# Mutating a minibinder against NAD kinase

The target was NAD kinase: MTEQRMALVASPTTAAQEAATELRAIYEWHPIERADLVVALGGDGFMLRTLHAMLDRHRILPVFGMNLGTVGFLMNDWKPDLLELRLQQARAITVLPLRMDVETVEGQRHSVPAINEVSLLRETRETAKIEVLVDGRVVLPELVCDGVLVSTPAGSTAYNLSAQGPILPLESSLLALTPISPFRPRRWRGAILPNKNAISFRVLDAIKRPVSAVADQREVRDVSLIRVGIDKTSPLTLLFDPEHALDDRITMEQFAV

The starting minibinder was: DDWNFLAQIAYYLLQNEDLDDEEVIKMMIEKLRQYLEQNGGEDAKDVKIVIAILEQYLRELQQ

Co-folded model of the target and the binder:
Amino acid sequence: MTEQRMALVASPTTAAQEAATELRAIYEWHPIERADLVVALGGDGFMLRTLHAMLDRHRILPVFGMNLGTVGFLMNDWKPDLLELRLQQARAITVLPLRMDVETVEGQRHSVPAINEVSLLRETRETAKIEVLVDGRVVLPELVCDGVLVSTPAGSTAYNLSAQGPILPLESSLLALTPISPFRPRRWRGAILPNKNAISFRVLDAIKRPVSAVADQREVRDVSLIRVGIDKTSPLTLLFDPEHALDDRITMEQFAV
Amino acid sequence: DDWNFLAQIAYYLLQNEDLDDEEVIKMMIEKLRQYLEQNGGEDAKDVKIVIAILEQYLRELQQ
């Protein structure tokens, strides 16, 4: 008999709170400090916040999401029934976060995790000018743009999709390197890279053309050098119903766009 | 790594002003297919995903 202690977390939206009330009436719940897994009610944004809280507290638990938003690429269908059976049969998928290592113009250093993406954005009306490197090799000497991002598969449906980057299957070992409103090179649409690559950005003329770096929602202003790569030391675990092929859902959304 | 090298070639081909986007994408797909023929197994799943994504880009350009 596998007795798994479930913790329940829910988005503050009305729909998620009503679903949480229903689940609390049906199942036994535990504080997250004593739980073996987390059931998360909301959408992909709430899943992201849940996973970041685990990274911040250095306590990583498997997460079973149920969608109570409009779109939930990281979420299972909302159903209150048979939850313990669904968890027993669930398929685990490992998600590796990015690590953003930045140096500011003034020489301060920060290391910040990202689950969805790391983005660079111009701070002013001046375009950003960014040298792009892959594993220490210059691949673009000068990208002129509003910004540029590096996305994981989990984040490929978030900012990356809005920037017209490709959706990546969740279990792939790929990263998307996607420009935001690129001016030069005019034809550059980004790249898809193996996740073993490290991507670096050097901000050119950073005083005249200041750039902020954002790891998910945490911002570092006035950056000069940014290195982004997979952090294998903090694997996250998402739990999915076995009948829901996440790769198929991501593929269908890519074609529906 | 050969996969890394092919990705870097794709960046340089996209900067070639003598080629249009459709020609560049076709060349990238061909190079990736050649890679699969020579290096079966380890990266094949991810390379096939990249080819599928590039084929989708090609279809969008041809509309």

All structures and all gains, losses and ties described here were computed, not measured.

Trial 1. The starting binder, serving as the first reference, received D43M, I49F and Y57M in helix 3. Asp43 had no lasting target contact, Ile49 rested on target Pro169 and Leu174, and Tyr57 grazed target Gln164, Gly165 and Pro166. Predicted binding was greatly reduced. The mutant could not be placed reliably on the target, so no contacts explained the loss, and the mutations were discarded.

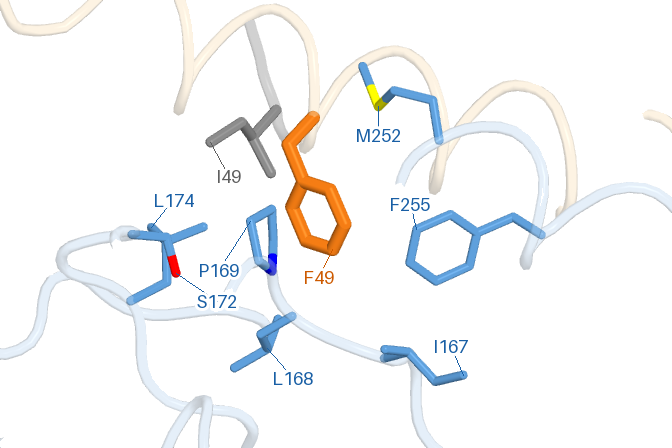
I49F is shown near target Pro169 and Leu174, with the old side chain gray, the new one orange and target residues blue. Here and below, any dashes link polar atoms that lie close in one sampled model; only those that persist from model to model count as bonds in the text.

Trial 2. L19V, V50W and R59Y were made together. The binder's loop residue Leu19 formed a backbone hydrogen bond to target Arg187; in helix 3, Val50 lay against target Leu174 and Ile192, and Arg59 brushed target Phe255. By the model, this design was far less likely to bind than the reference. No dependable bound arrangement emerged. Tryptophan may have been too bulky for the valine's place, although its effect was not isolated.

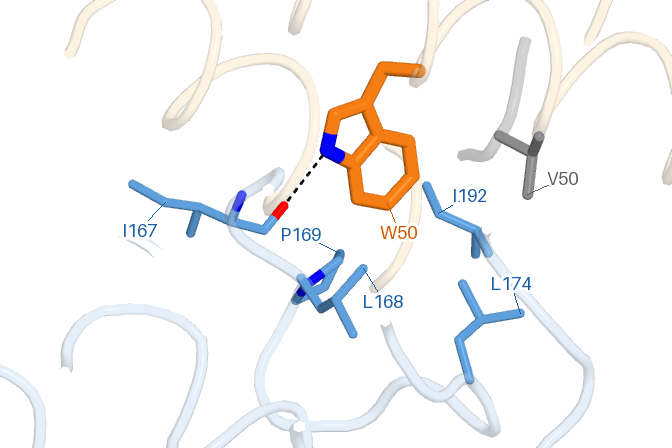
V50W is shown with target Pro169, Leu174 and Ile192.

Trial 3. Y11F in helix 1 was combined with Y57W and L61V in helix 3. The old residues made only glancing contacts: Tyr11 with target Val139, Tyr57 with target Gln164 to Pro166, and Leu61 with target Arg189. Predicted binding improved, and this design became the reference. Phe11 settled among target Val134, Val139, Leu140, Leu177, Trp188, Ala191 and Leu193. Trp57 lay against target Pro166, Arg189 and Ile192, Val61 stayed marginal, and binder Glu60 gained a salt bridge to target Arg189. Better burial of the aromatic rings probably helped, but this trial alone could not divide the credit.

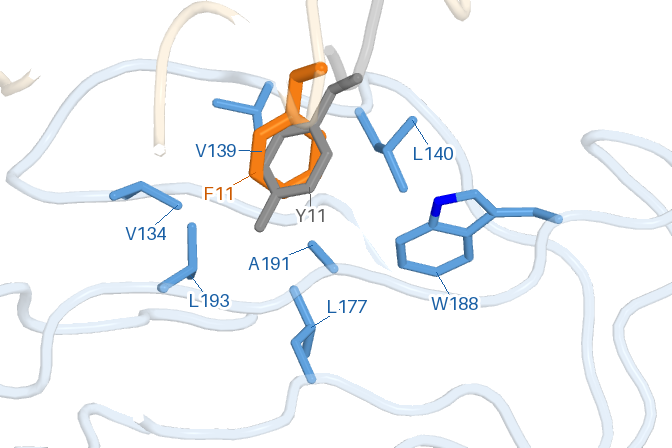
Y11F is shown among target Val134, Val139, Leu177, Trp188 and Leu193.

Trial 4. W3H replaced a tryptophan in the binder's N-terminal loop that had no persistent target contact in the reference. The mutation was predicted to impair binding and was dropped. His3 made no stable contact either, so the contacts left this result unexplained.

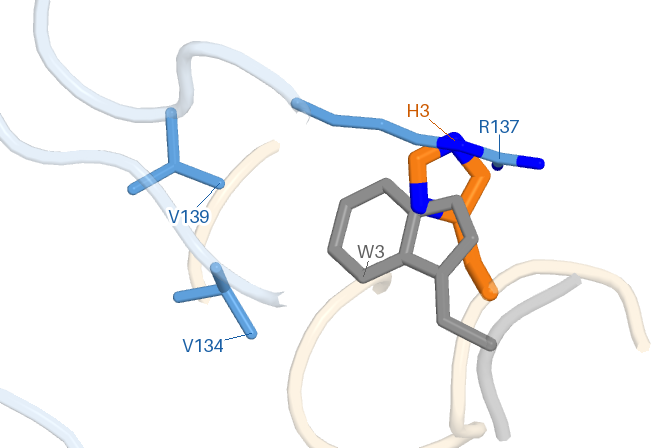
W3H is shown with target Val134, Arg137 and Val139.

Trial 5. The next mutations were D2L, F11E and I49F. The binder's loop residue Asp2 had no regular partner, Phe11 occupied the target's hydrophobic patch around Val139 and Trp188, and Ile49 touched target Pro169 and Leu174. The modelled interface deteriorated sharply. The binder shifted, and Glu11 formed a salt bridge with target Arg137, keeping only Val139 from the patch. Phe49 met target Leu168, Pro169 and Leu174, while binder Trp57 lost target Ile192. The cost of burying a carboxylate among nonpolar groups made F11E a plausible cause, though the other mutations may have contributed.

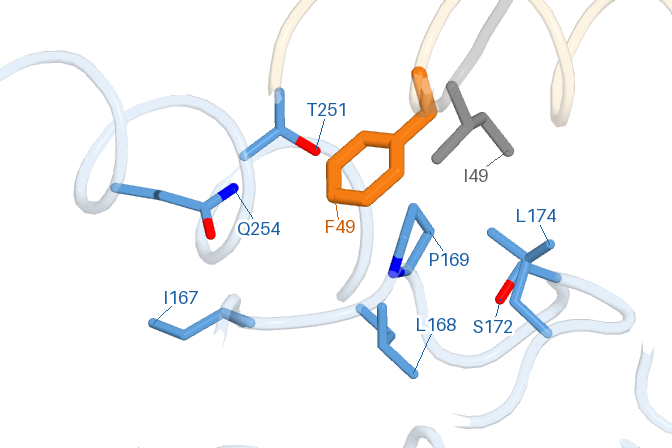
I49F is shown beside target Leu168, Pro169 and Leu174.

Trial 6. F11Y alone restored the binder's original tyrosine where Phe11 sat in the hydrophobic patch. Predicted binding was weaker, so phenylalanine stayed. Tyr11 held no consistent target contact. The two side chains differ only by a hydroxyl, which suggested that the patch lacked room or a hydrogen-bond partner for it. This reversal also showed that Y11F mattered in its own right among the mutations of trial 3.

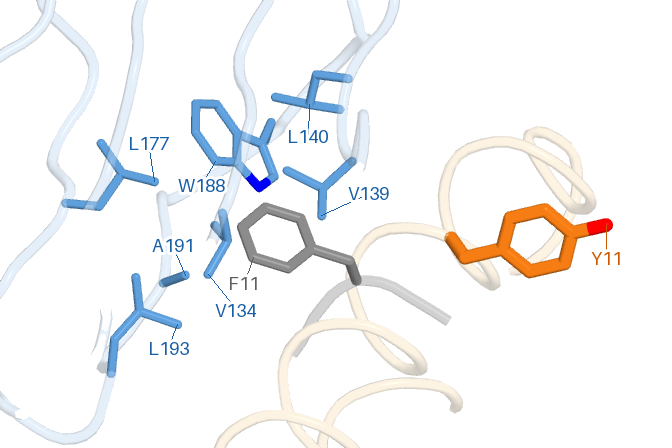
F11Y is shown with target Val139, Leu177, Trp188 and Ala191.

Trial 7. A7V enlarged a helix 1 alanine that only skimmed target Leu193 and Asn197. Predicted binding was much stronger, and the mutant became the reference. Val7 packed against target Leu193, binder Leu14 gained target Leu140 and Pro185, and binder Asp1 formed a salt bridge with target Arg137. Meanwhile, binder Phe11, Val50 and Trp57 lost target Leu140, Ile192 and Pro166, respectively. Valine's extra methyl groups probably filled a gap and seated helix 1 more snugly, outweighing those losses.

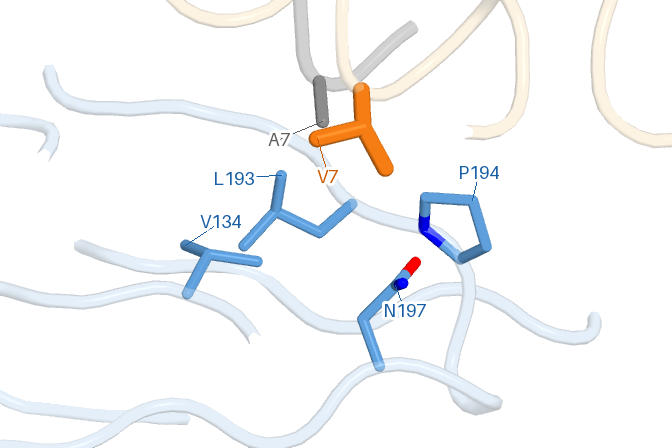
A7V is shown near target Leu193, Pro194 and Asn197.

Trial 8. D2A, W3F and E60Q were introduced together. In the new reference, Asp2 grazed target Arg137, Trp3 lay on target Val134, Arg137 and Val139, and Glu60 in helix 3 paired with target Arg189. The set was predicted to impair binding severely. The binder moved, Phe3 turned to target Pro194 and Lys196, and neither Ala2 nor Gln60 kept a contact. Binder Asp1 switched from target Arg137 to Lys196. Shrinking the ring at position 3 or neutralizing position 60 could each have contributed.

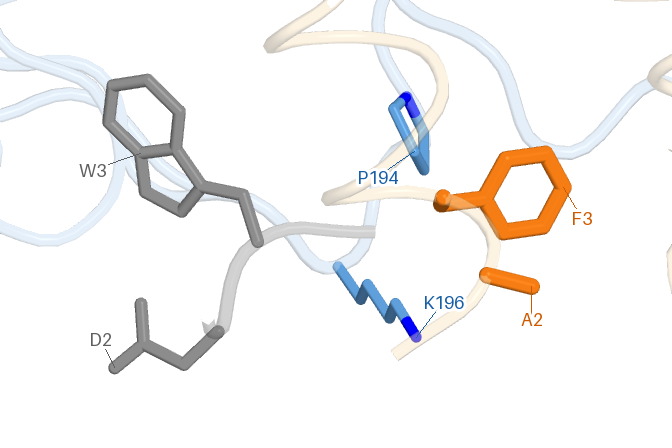
W3F and D2A are shown with target Pro194 and Lys196, the old binder laid onto the new pose.

Trial 9. Q56K put a positive charge in helix 3, where Gln56 leaned on target Phe255. Predicted binding was essentially unchanged, and the reference was kept. Lys56 had no lasting target contact, suggesting that the glutamine's contact was worth little.

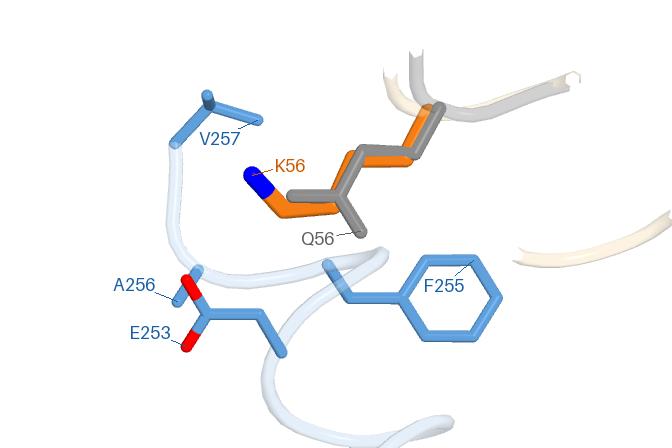
Q56K is shown near target Glu253 and Phe255.

Trial 10. V50A trimmed the helix 3 valine that rested on target Leu174. The modelled interface deteriorated greatly. Ala50 no longer held that contact, the binder shifted, and its distant Asp1 and Trp3 both lost target Arg137. Together with trial 2, this suggested that position 50 needed a medium-sized nonpolar side chain to keep the whole binder in register.

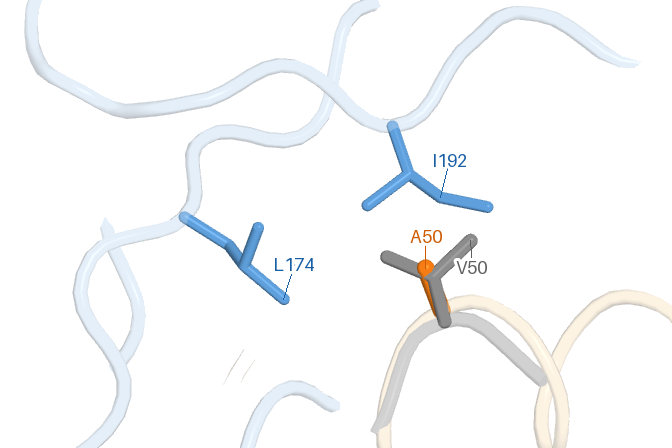
V50A is shown with target Leu174 and Ile192.

Trial 11. L6W and F11W in helix 1 accompanied D46Q in helix 3. Leu6 touched target Pro194, Phe11 filled the hydrophobic patch, and Asp46 lay against target Ser173 and Leu174, hydrogen-bonding to the serine's backbone. Predicted binding fell far below that of the reference. Trp6 kept target Pro194, and Gln46 kept the hydrogen bond but lost target Leu174. Trp11 reached only target Val139 and Pro141, and binder Val7 left target Leu193. The larger ring at position 11 may not have fitted the patch, although it was not tested alone.

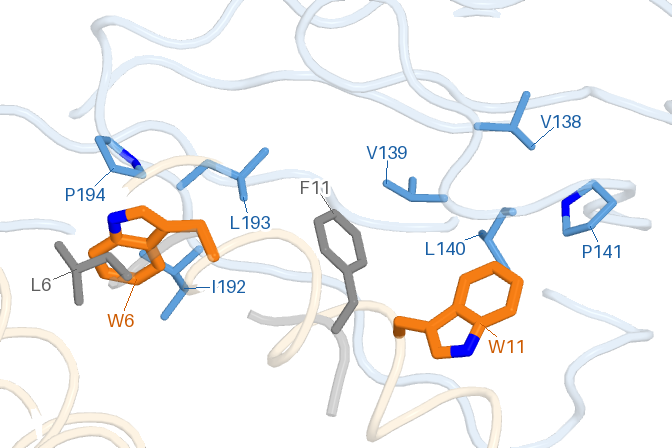
F11W and L6W are shown with target Val139, Pro141 and Pro194.

Trial 12. N4T altered a binder loop residue in faint contact with target Pro194 and Lys196. By the model, the mutant was much less likely to bind. Thr4 brushed the same residues and target Asn197, but the binder shifted: Asp1 lost its salt bridge, and Trp3 traded target Arg137 and Val139 for Pro194. The contacts of position 4 did not explain so large an effect; the branched threonine may have favored a different loop shape.

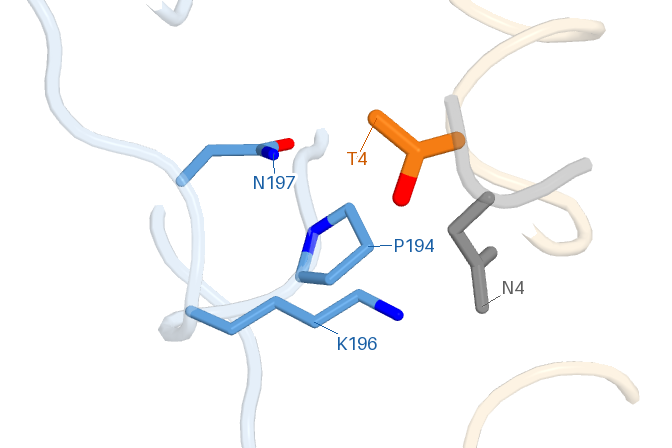
N4T is shown beside target Pro194, Lys196 and Asn197.

Trial 13. V7F, F11W and V61F each enlarged a binder side chain. Val7 sat on target Leu193, Phe11 lay in the hydrophobic patch, and Val61 scarcely reached target Arg189. Predicted binding was far weaker. In a displaced binder, Phe7 met target Ala191 and Phe61 met target Arg189. Trp11 touched target Val139, Leu140 and Trp188 and hydrogen-bonded to the Val139 backbone, but lost the rest of the patch. Crowding along helix 1 was a likely cause, though no single mutation could be blamed.

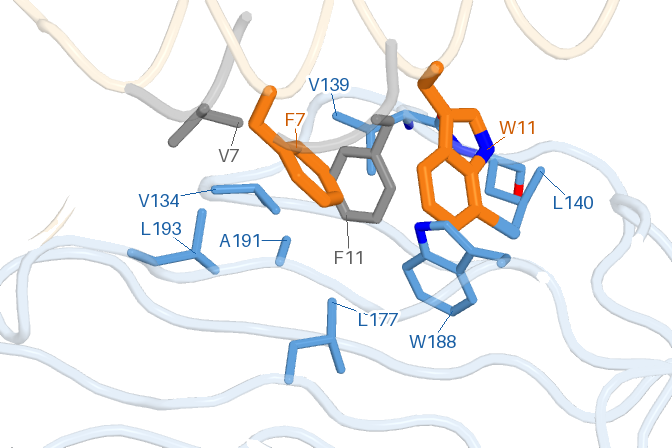
F11W and V7F are shown with target Val139, Trp188 and Ala191, the old binder laid onto the new pose.

Trial 14. D1E lengthened the binder's first side chain, which formed a salt bridge with target Arg137. Predicted binding stayed about the same, and Asp1 was retained. Glu1 only grazed the arginine, so the bridge probably added little, as is common for exposed charge pairs at a flexible chain end.

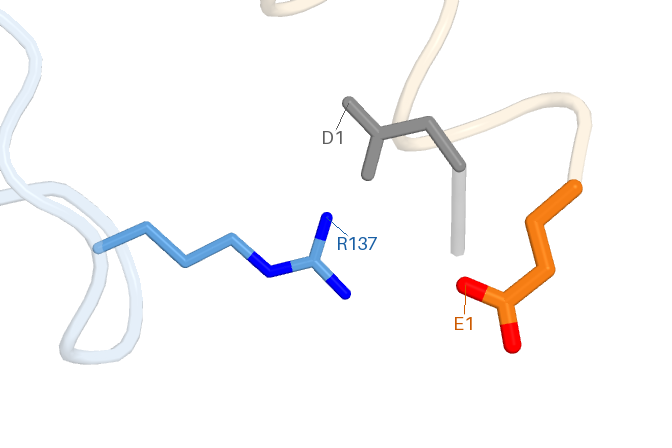
D1E is shown with target Arg137, the old binder laid onto the new pose.

Trial 15. W3H was tried on the current reference, in which Trp3 covered target Val134, Arg137 and Val139. The mutation was predicted to impair binding greatly. His3 kept only a light touch on target Arg137, and binder Phe11 lost target Val134 and Leu193. The smaller, more polar ring probably could not replace the indole's broad surface. The penalty exceeded that in trial 4, consistent with Trp3 having since joined the interface.

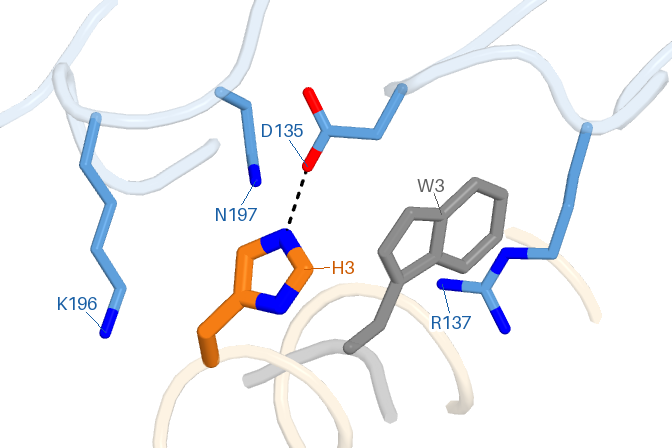
W3H is shown near target Asp135, Arg137, Lys196 and Asn197.

The best design came from trial 7 and carried A7V, Y11F, Y57W and L61V. Its interface was modelled with confidence, and its predicted binding was far stronger than at the start.

Its sequence was: DDWNFLVQIAFYLLQNEDLDDEEVIKMMIEKLRQYLEQNGGEDAKDVKIVIAILEQWLREVQQ

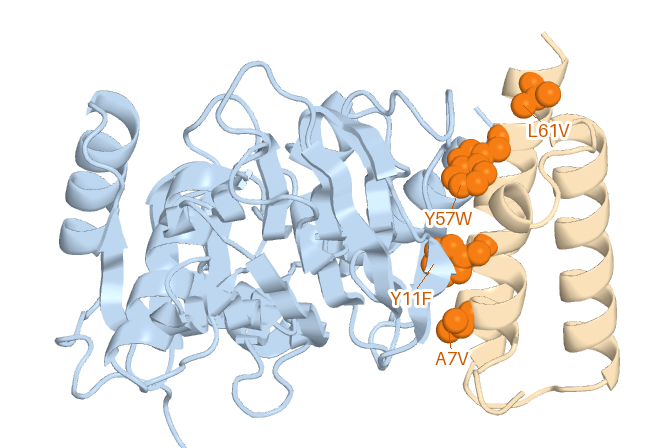
The final complex is shown with the target pale blue, the binder pale orange and the side chains that differ from the start as orange spheres.

The predictions favored a binder with closely fitted nonpolar side chains. On helix 1, that meant phenylalanine at position 11 for the target patch around Val139, Leu177 and Trp188, and valine at position 7 against target Leu193. In the N-terminal loop, they favored Trp3 over target Val134, Arg137 and Val139, with Asn4 beside it. On helix 3, they favored Val50 against target Leu174. Binder Leu6, Leu14, Asp46, Ile49, Ala52, Ile53, Trp57 and Glu60 also lined the interface but were never changed alone, while positions 1 and 56 tolerated the substitutions tried.

The changes to avoid, by the model, were a polar group at position 11, histidine at 3, threonine at 4 and alanine at 50. Larger aromatic replacements for Val7, Phe11, Ile49 and Val50 also fared poorly, though only ever in combination with other mutations.